An antibody Fv against a Bacteriovorax response regulatory domain

The starting design was an antibody Fv directed at a response regulatory domain-containing protein from an unclassified Bacteriovorax.

Target: MTGKYKFLLVDDEPDIREIYEIFLSNILGKDFKFHFFLNGEECMKFMQNNCTPEDKVFVITDINMPVMDGFTLLKNLKESFQKVEVALCSAYDTNDYKCKGRDLGAIEFLPKPVDFERVASMIEERISS

Starting design: VH: EVQLQESGPSLVKPSQTLSLTCSVTGDSITGGDWSWIRKFPGNKLEYMGYISYEGSTYYHPSLKSRISITRDTSKNQHYLQLSSVTTEDTATYYCANLELDYWGEGTLVTVSA VL: DIVLTQSPATLSVTPGDSVSLSCRASQSVIYSLHWYQQKSHESPRLLIKYMILLASGIPSRFSGSGSGTDFTLSINSVETEDFGMYFCQQGNINQTTFGGGTKLEIK

Folding the sequences together gives this model.
């Protein structure tokens, strides 16, 4: 069941990887695994090299990132991978960002700091489906 | 290595506009988000606002009517303007990145007649 | 705004003592709580990121703990270079605030 979904996290701050590992393992268990990328371009390369359009992938990405920002990543993912689901994450809580994300096909907007109970709930829904 | 340096006048008269420059080296300002912070006499720190990598701004509500943060990407600089200053705006002004892990050296601005 | 209340305001210690500095938030900041040191005539220096992560170049005698609304910076065996101001900072979306500070001074 868990092998059907891939969980990808994209954030330009390396320390965020450790924070996700600590909080998600406490909620979901130490066997939970995710892939972490420092920018959208690395995430896209992973998708192109390791995934097919039939794969179920849930991506949580920061918006404000160098190289490829989260809006560009969302657009590229939706164009190439029909089953991908993308949640946007940002320290900026503006209606403009929420509206732009929705228009590009994001399923959720997560303000920073991230609510890990909310994230874990979203992950559990996908694992059990 | 990212380095930040504040520059501008050290003395400003009441009712004038305080204008400061933050010069960034070691990275392009379009690759990050940039903040202004000030420290008052008595060691009180106040977050003033930021400008994002795409040029969007956020300002602390208490300053919103008086503050402007702008940038010049060709000079790799961002700027703080604070209008209608009073002696209560006397502080050391810092620029920093959004995450507040890189700070400039700070510049003391005194508002005095 | 989220209010960060630091205590004590001043802490007088002898080098070699171990100390704890408190930061309490008026509402949950989840993990977005950071600690800074500022010595006279210097910029703030990041000590602890995200409650617990030691910043690059910071000695291991510094550590952070806590959760939700109650956070602690601990210094194991204070050294003479540790005297100065300590601030907590929270980074909830569009709401960055700082605590009022704790002055660590020699007894």
């Amino acid at each position: 069941m868990t092998g059907k979904y891939k969980f990808l996290l994209v954030d330009d701050e390396p320390d965020i990887r450790e924070i996700y590992e600590i909080f998600l393992s406490n909620i979901l268990g130490k066997d939970f695994k995710f892939h972490f990328f420092l920018n959208g371009e690395e995430c896209m390369k992973f998708m192109q090299n390791n995934c097919t359009p039939e794969d179920k992938v849930f991506v949580i990405t920061d918006i404000n990132m160098p190289v490829m920002d989260g809006f560009t990543l969302l657009k590229n993912l939706k164009e190439s991978f029909q089953k991908v689901e993308v949640a946007l994450c940002s320290a900026y809580d503006t209606n403009d960002y929420k509206c732009k994300g929705r228009d590009l096909g994001a399923i959720e907007f997560l303000p920073k700091p991230v609510d890990f109970e909310r994230v874990a709930s979203m992950i559990e829904e996908r694992i059990s489906s | 290595e990212v380095q930040l340096q504040e520059s501008g006048p050290s003395l400003v008269k009441p009712s004038q506009t305080l204008s400061l420059t933050c010069s960034v080296t070691g990275d392009s300002i379009t690759g990050g988000d940039w903040s202004w912070i000030r420290k008052f006499p008595g060691n009180k720190l106040e977050y003033m606002g930021y400008i994002s990598y795409e040029g969007s701004t956020y300002y602390h509500p208490s300053l919103k009517s008086r503050i402007s943060i702008t940038r010049d990407t060709s000079k790799n600089q961002h700027y703080l303007q604070l209008s209608s200053v009073t002696t209560e705006d006397t502080a050391t002004y810092y620029c920093a990145n959004l995450e507040l892990d890189y700070w400039g050296e700070g510049t003391l601005v005194t508002v005095s007649a | 705004d989220i209010v960060l209340t630091q205590s004590p305001a001043t802490l007088s210690v002898t080098p070699g003592d171990s100390v704890s500095l408190s930061c309490r938030a008026s509402q949950s900041v989840i993990y977005s709580l950071h600690w800074y040191q500022q010595k006279s005539h210097e910029s703030p220096r990041l000590l602890i990121k995200y409650m617990i992560l030691l910043a690059s170049g910071i000695p291991s005698r510094f550590s952070g703990s806590g959760s939700g609304t109650d956070f602690t910076l601990s210094i194991n065996s204070v050294e003479t270079e540790d005297f100065g101001m300590y601030f907590c900072q929270q980074g909830n979306i569009n709401q960055t605030t700082f605590g009022g500070g704790t002055k660590l001074e020699i007894k």

All structures and effects on binding were computed, not measured. Numbering runs sequentially along each chain. Binder residues are marked heavy or light, and all others belong to the target.

The light chain lay against a target helix and nearby loops. Light Tyr31 nestled among Ile19, Phe23, Pro113, Val114 and Phe116, light Tyr50 hydrogen-bonded to Glu13, and light Lys49 formed a salt bridge with Asp15. Heavy Asp33, heavy Tyr50 and heavy Ser52 gathered around Tyr92, while heavy Glu99 sat near Asp12 and Glu13.

The first trial combined heavy p.Glu54Lys, light p.Ser32Leu and light p.Ile52Asp. Modelled with the target, the variant seemed a far weaker binder. Light Ser32 had rested on Pro113, while heavy Glu54 grazed Tyr97 and light Ile52 grazed Ile22. The variant could not be placed reliably, leaving the cause open, and the start remained the working design.

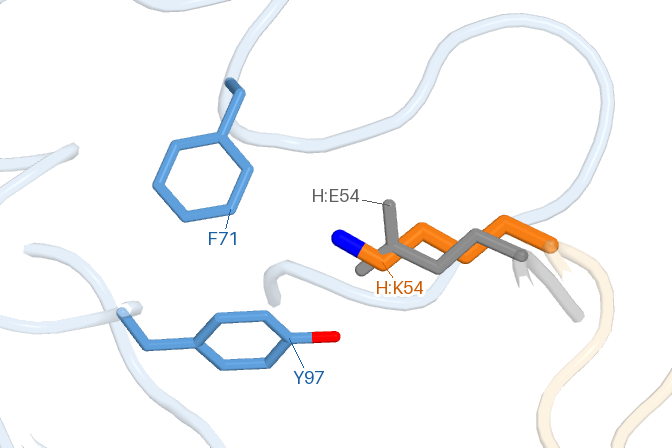
Heavy p.Glu54Lys laid onto the earlier pose near target Phe71 and Tyr97, with the old side chain gray, the new orange and target residues blue. Only one of the repeated predictions is pictured each time, with dashes for its possible hydrogen bonds; a bond that most other predictions lack is treated as absent in the text.

Next came heavy p.Asp33Leu, heavy p.Tyr53Thr and light p.Met51Ile, together predicted to be strongly destabilizing for binding. Heavy Asp33 had hydrogen-bonded to Tyr92 and heavy Tyr53 to Asp69, whereas light Met51 only brushed Phe23. Leucine's side chain cannot hydrogen-bond and threonine has little reach, possible explanations that no dependable pose was available to confirm.

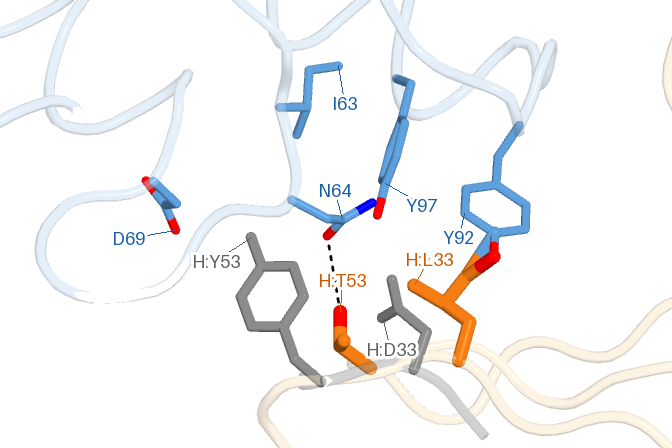
Heavy p.Tyr53Thr and p.Asp33Leu near target Asn64, Asp69 and Tyr92.

Heavy p.Gly31Leu, light p.Ile30Lys and light p.Ile52Asn seemed to hurt modelled binding. Light Ile30 had leaned on Pro113, while heavy Gly31 skimmed Pro66 and light Ile52 skimmed Ile22. The two polar replacements may have suited their nonpolar neighbours poorly, but the variant's placement was uncertain.

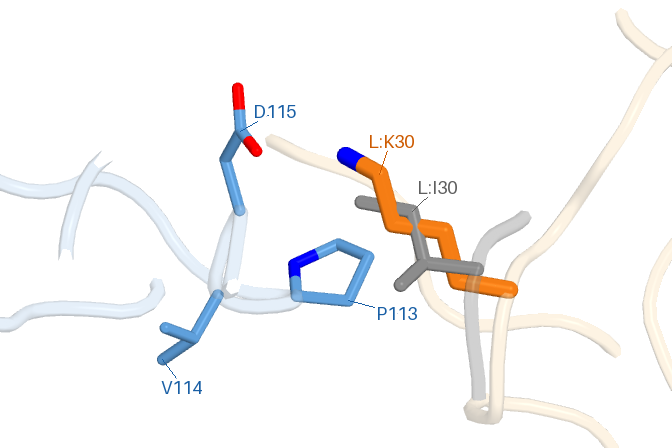
Light p.Ile30Lys beside target Pro113, Val114 and Asp115.

With heavy p.Ser52Thr, heavy p.Glu99His and light p.Ile30Leu, predicted engagement of the target intensified. In CDR-H3, heavy His99 lay against Glu13, replacing a carboxylate that had faced two target acids. Light Leu30 kept Pro113 and added Asp115, although heavy Thr52 scarcely reached Tyr92. Elsewhere, light Ile52 settled onto Ile22 and light Asn92 left Pro113. Relief of charge repulsion was a plausible contributor, though no mutation was tested alone. All three entered the working design.

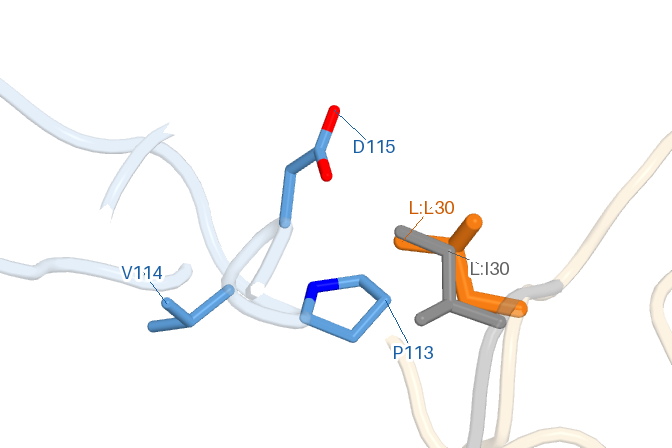
Light p.Ile30Leu beside target Pro113, Val114 and Asp115.

Light p.Ile52Tyr gave what the model rated a much weaker binder. This CDR-L2 position still met Ile22, but heavy His99 lost its contact with Glu13. The larger ring may have shifted how the Fv sat, since the local contact did not explain the loss.

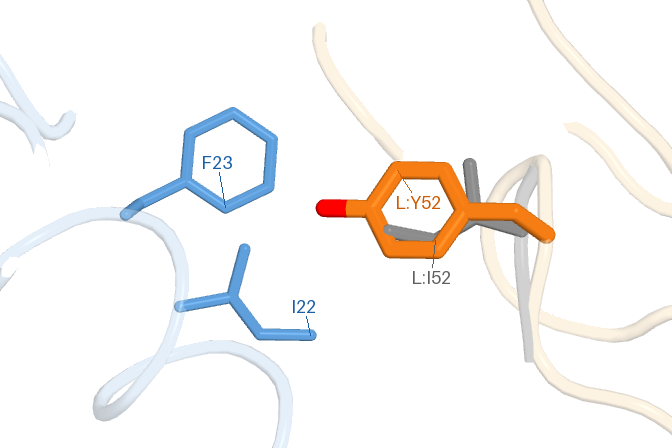
Light p.Ile52Tyr near target Ile22 and Phe23.

For light p.Tyr50Glu, the computed verdict was a large loss of binding. Besides bonding to Glu13, the tyrosine had covered Asp15, Ile16 and Ile19 on the helix. No reliable pose emerged, but glutamate presumably gave up that ring packing while bringing negative charge to an acidic patch.

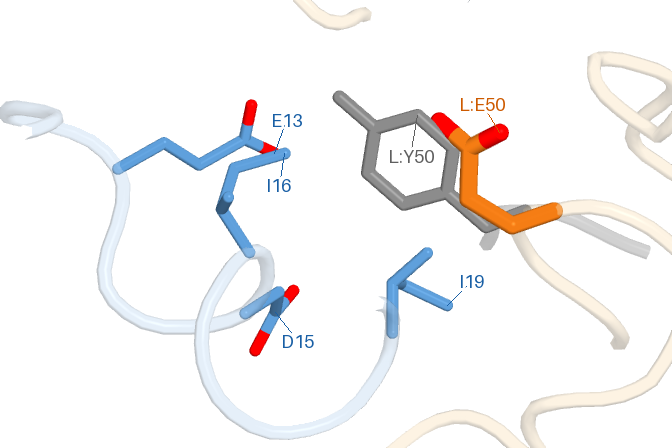
Light p.Tyr50Glu with target Glu13, Asp15, Ile16 and Ile19.

Heavy p.Asp33Glu seemed to help predicted binding and was carried forward. In the working design this CDR-H1 aspartate now only grazed Tyr92, and the longer glutamate grazed Asn64 instead. Heavy Tyr53 meanwhile gained a hydrogen bond to Asp12, so the benefit may have been indirect.

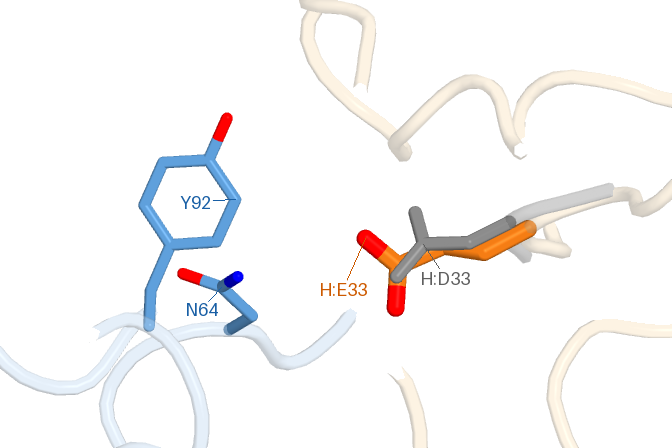
Heavy p.Asp33Glu with target Asn64 and Tyr92.

After heavy p.Gly31Gln, heavy p.Tyr53Ile and light p.Ser32Glu, modelled engagement waned. Heavy Tyr53 had bonded to Asp12 and lain along Asn64, Met65 and Pro66, but neither new heavy residue held a lasting contact. Light Glu32 stayed on Pro113. Losing the tyrosine's contacts was the most visible change, though its share of the effect was unknown.

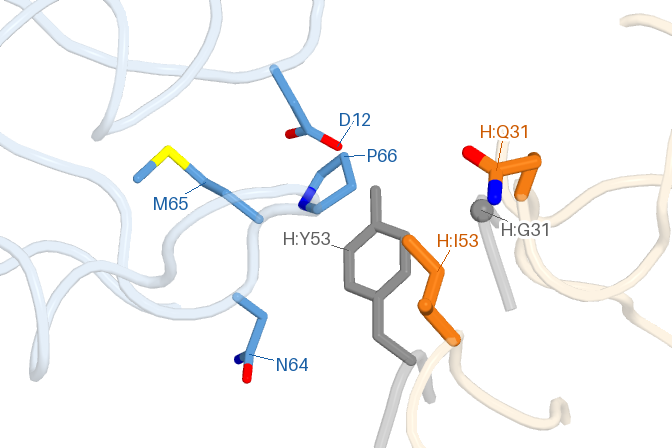
Heavy p.Tyr53Ile and p.Gly31Gln near target Asp12, Asn64, Met65 and Pro66.

The variant with heavy p.Gly31Pro, light p.Tyr31Gly and light p.Leu53Ser was modelled as a far weaker binder. Light Tyr31 had filled a hydrophobic patch and bonded to the Val114 backbone, and light Leu53 had covered Asp15, Glu18 and Ile19. Shrinking both probably removed much buried surface, and proline may have constrained the heavy loop near Pro66, but the pose was unresolved.

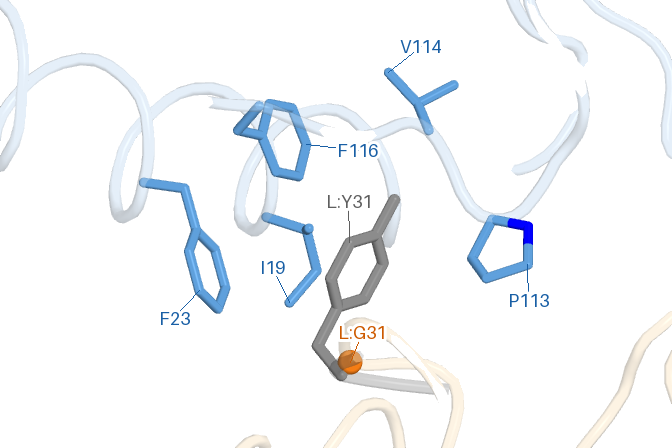
Light p.Tyr31Gly laid onto the earlier pose among target Ile19, Phe23, Pro113, Val114 and Phe116.

Light p.Tyr50Leu was predicted to destabilize binding severely. Leucine touched Asp15 and Ile19 but lost the tyrosine's hydrogen bond to Glu13 and its packing against Glu13 and Ile16. Hydrophobicity alone apparently fell short where acidic and nonpolar surfaces adjoined.

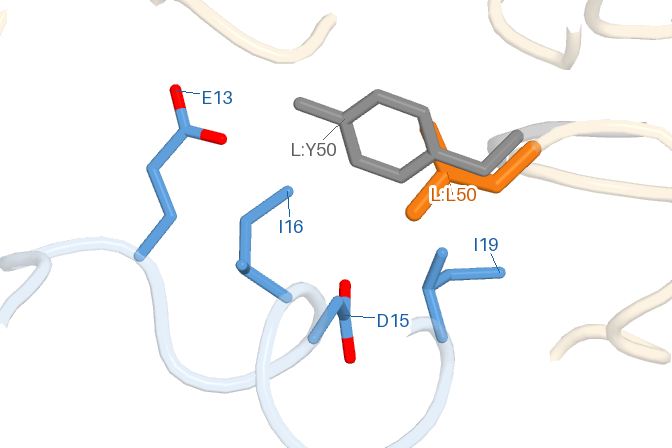
Light p.Tyr50Leu with target Glu13, Asp15, Ile16 and Ile19.

Light p.Tyr31Gly, p.Tyr50Phe and p.Leu53Ile together seemed to hurt computed binding badly. They removed the ring beside Phe23, deleted the hydroxyl available to Glu13 and reshaped a side chain facing Glu18 and Ile19. With three changes and no trustworthy pose, the trial could not show whether phenylalanine alone would have served.

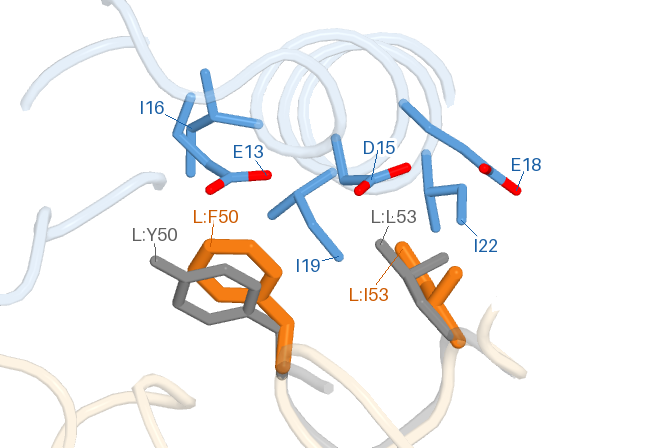
Light p.Tyr50Phe and p.Leu53Ile near target Glu13, Asp15, Ile16, Glu18 and Ile19.

With heavy p.Gly31Asn, heavy p.Glu33Gln and light p.Ser32Ala, predicted engagement strengthened, and all three joined the working design. Heavy Asn31 made no persistent contact where glycine had skimmed Pro66. Heavy Gln33 brushed Asp12 as well as Asn64, light Ala32 kept Pro113, and light Leu30 regained a contact with Asp115 that had lapsed. Removing a negative charge near Asp12 may have helped, but these small shifts did not single out a cause.

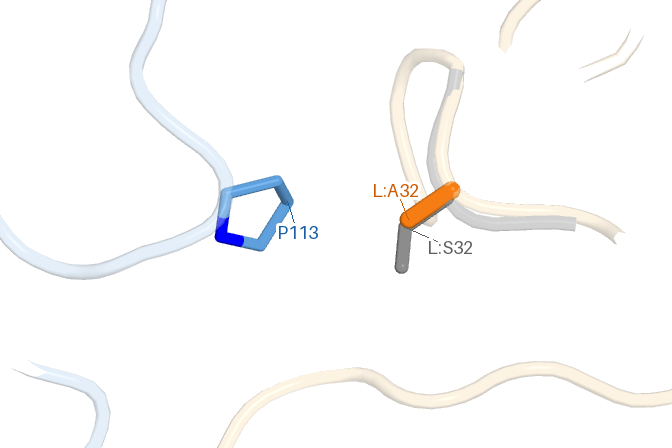
Light p.Ser32Ala beside target Pro113.

The light p.Tyr50Arg variant appeared in the model to be a much weaker binder. Arginine formed a salt bridge with Glu13 and still met Ile16 and Ile19, so the contacts alone did not explain the drop. Taken with the glutamate and leucine results, it suggested a need for tyrosine's flat, rigid shape.

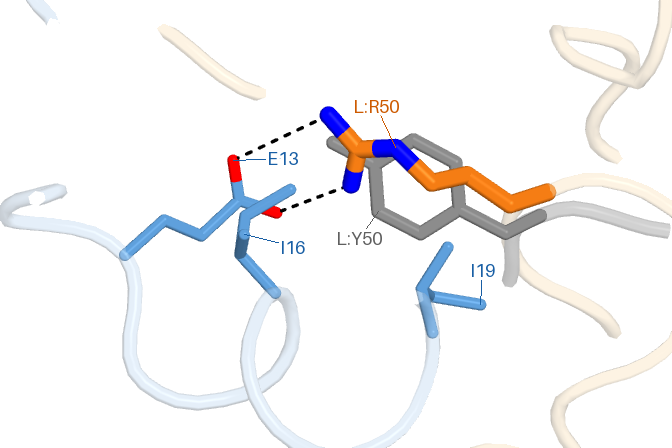
Light p.Tyr50Arg with target Glu13, Ile16 and Ile19.

For light p.Tyr31Met, p.Lys49Arg and p.Ile93Leu, the prediction was a strongly destabilized complex. Light Met31 retained Phe23 and Phe116 but lost Ile19, Pro113 and Val114, including the backbone hydrogen bond. Light Arg49 preserved the lysine's salt bridges, by now to both Glu13 and Asp15, and light Leu93 stayed on Ala91. Suspicion therefore fell on the missing tyrosine, without proof.

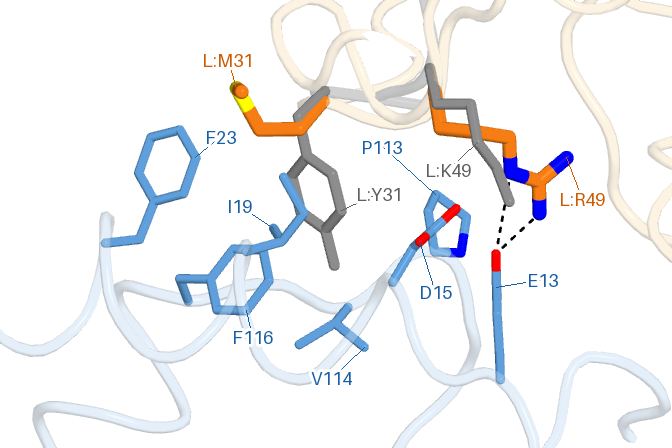
Light p.Tyr31Met and p.Lys49Arg with target Glu13, Asp15, Phe23, Val114 and Phe116.

Heavy p.Tyr53Phe, light p.Lys49Asp and light p.Asn94Asp seemed to impair predicted binding. Heavy Phe53 still lay along Asn64, Met65 and Pro66 but no longer bonded to Asp12. Light Asp49 put a like charge beside Glu13 and Asp15 in place of the salt bridges, and light Asp94 let go of Tyr92. Any of these could have outweighed the easing of repulsion between heavy Asp101 and Asp15.

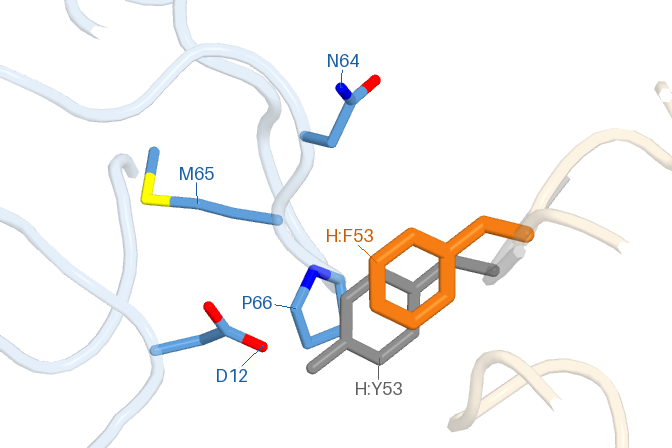
Heavy p.Tyr53Phe near target Asp12, Asn64, Met65 and Pro66.

With light p.Ile52Leu, modelled engagement persisted essentially unchanged. Leucine made slighter contact with Ile22, while heavy Glu54 gained a hydrogen bond to Asn64, perhaps in compensation. The working design kept isoleucine.

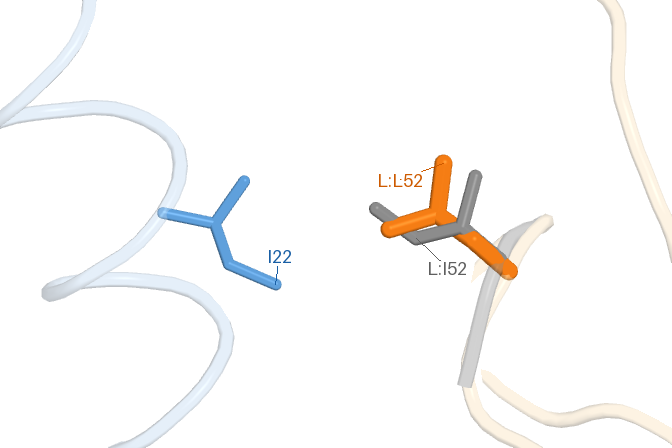
Light p.Ile52Leu beside target Ile22.

The best design overall carried heavy p.Gly31Asn, p.Asp33Gln, p.Ser52Thr and p.Glu99His with light p.Ile30Leu and p.Ser32Ala. It was predicted to bind far better than the start, through a confidently modelled interface.

Final design: VH: EVQLQESGPSLVKPSQTLSLTCSVTGDSITNGQWSWIRKFPGNKLEYMGYITYEGSTYYHPSLKSRISITRDTSKNQHYLQLSSVTTEDTATYYCANLHLDYWGEGTLVTVSA VL: DIVLTQSPATLSVTPGDSVSLSCRASQSVLYALHWYQQKSHESPRLLIKYMILLASGIPSRFSGSGSGTDFTLSINSVETEDFGMYFCQQGNINQTTFGGGTKLEIK

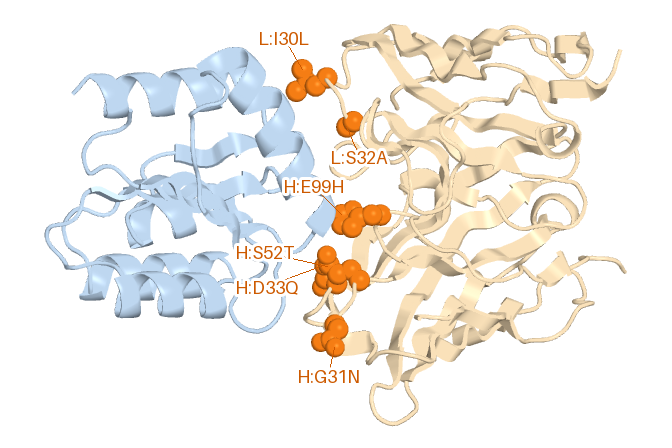
The final complex, with the target pale blue, the binder pale orange and side chains that differ from the start as orange spheres.

The predictions favored an interface built around tyrosines. The clearest case was light Tyr50, which spanned Glu13, Ile16 and Ile19 and tolerated none of its single replacements. Evidence from combined mutations supported light Tyr31, in the hydrophobic patch with a bond to the Val114 backbone, and heavy Tyr53, between Asp12 and the loop from Asn64 to Pro66. Around them, the favored design placed aliphatic side chains at light positions 30 and 32 against Pro113, and at light 52 and 53 against the helix.

Facing the target's Asp12, Glu13 and Asp15, the predictions favored a positive side chain at light 49 and nonacidic polar ones at heavy 33 and 99, although these preferences also came from grouped mutations. Acids were not uniformly penalized: glutamate improved on aspartate at heavy 33, and heavy Glu54 and heavy Asp101 remained near target acids. The changes to avoid, by these predictions, were introducing acids at light 49 or 50, placing a bulky ring at light 52, and giving up the tyrosines that combined packing with a hydrogen bond.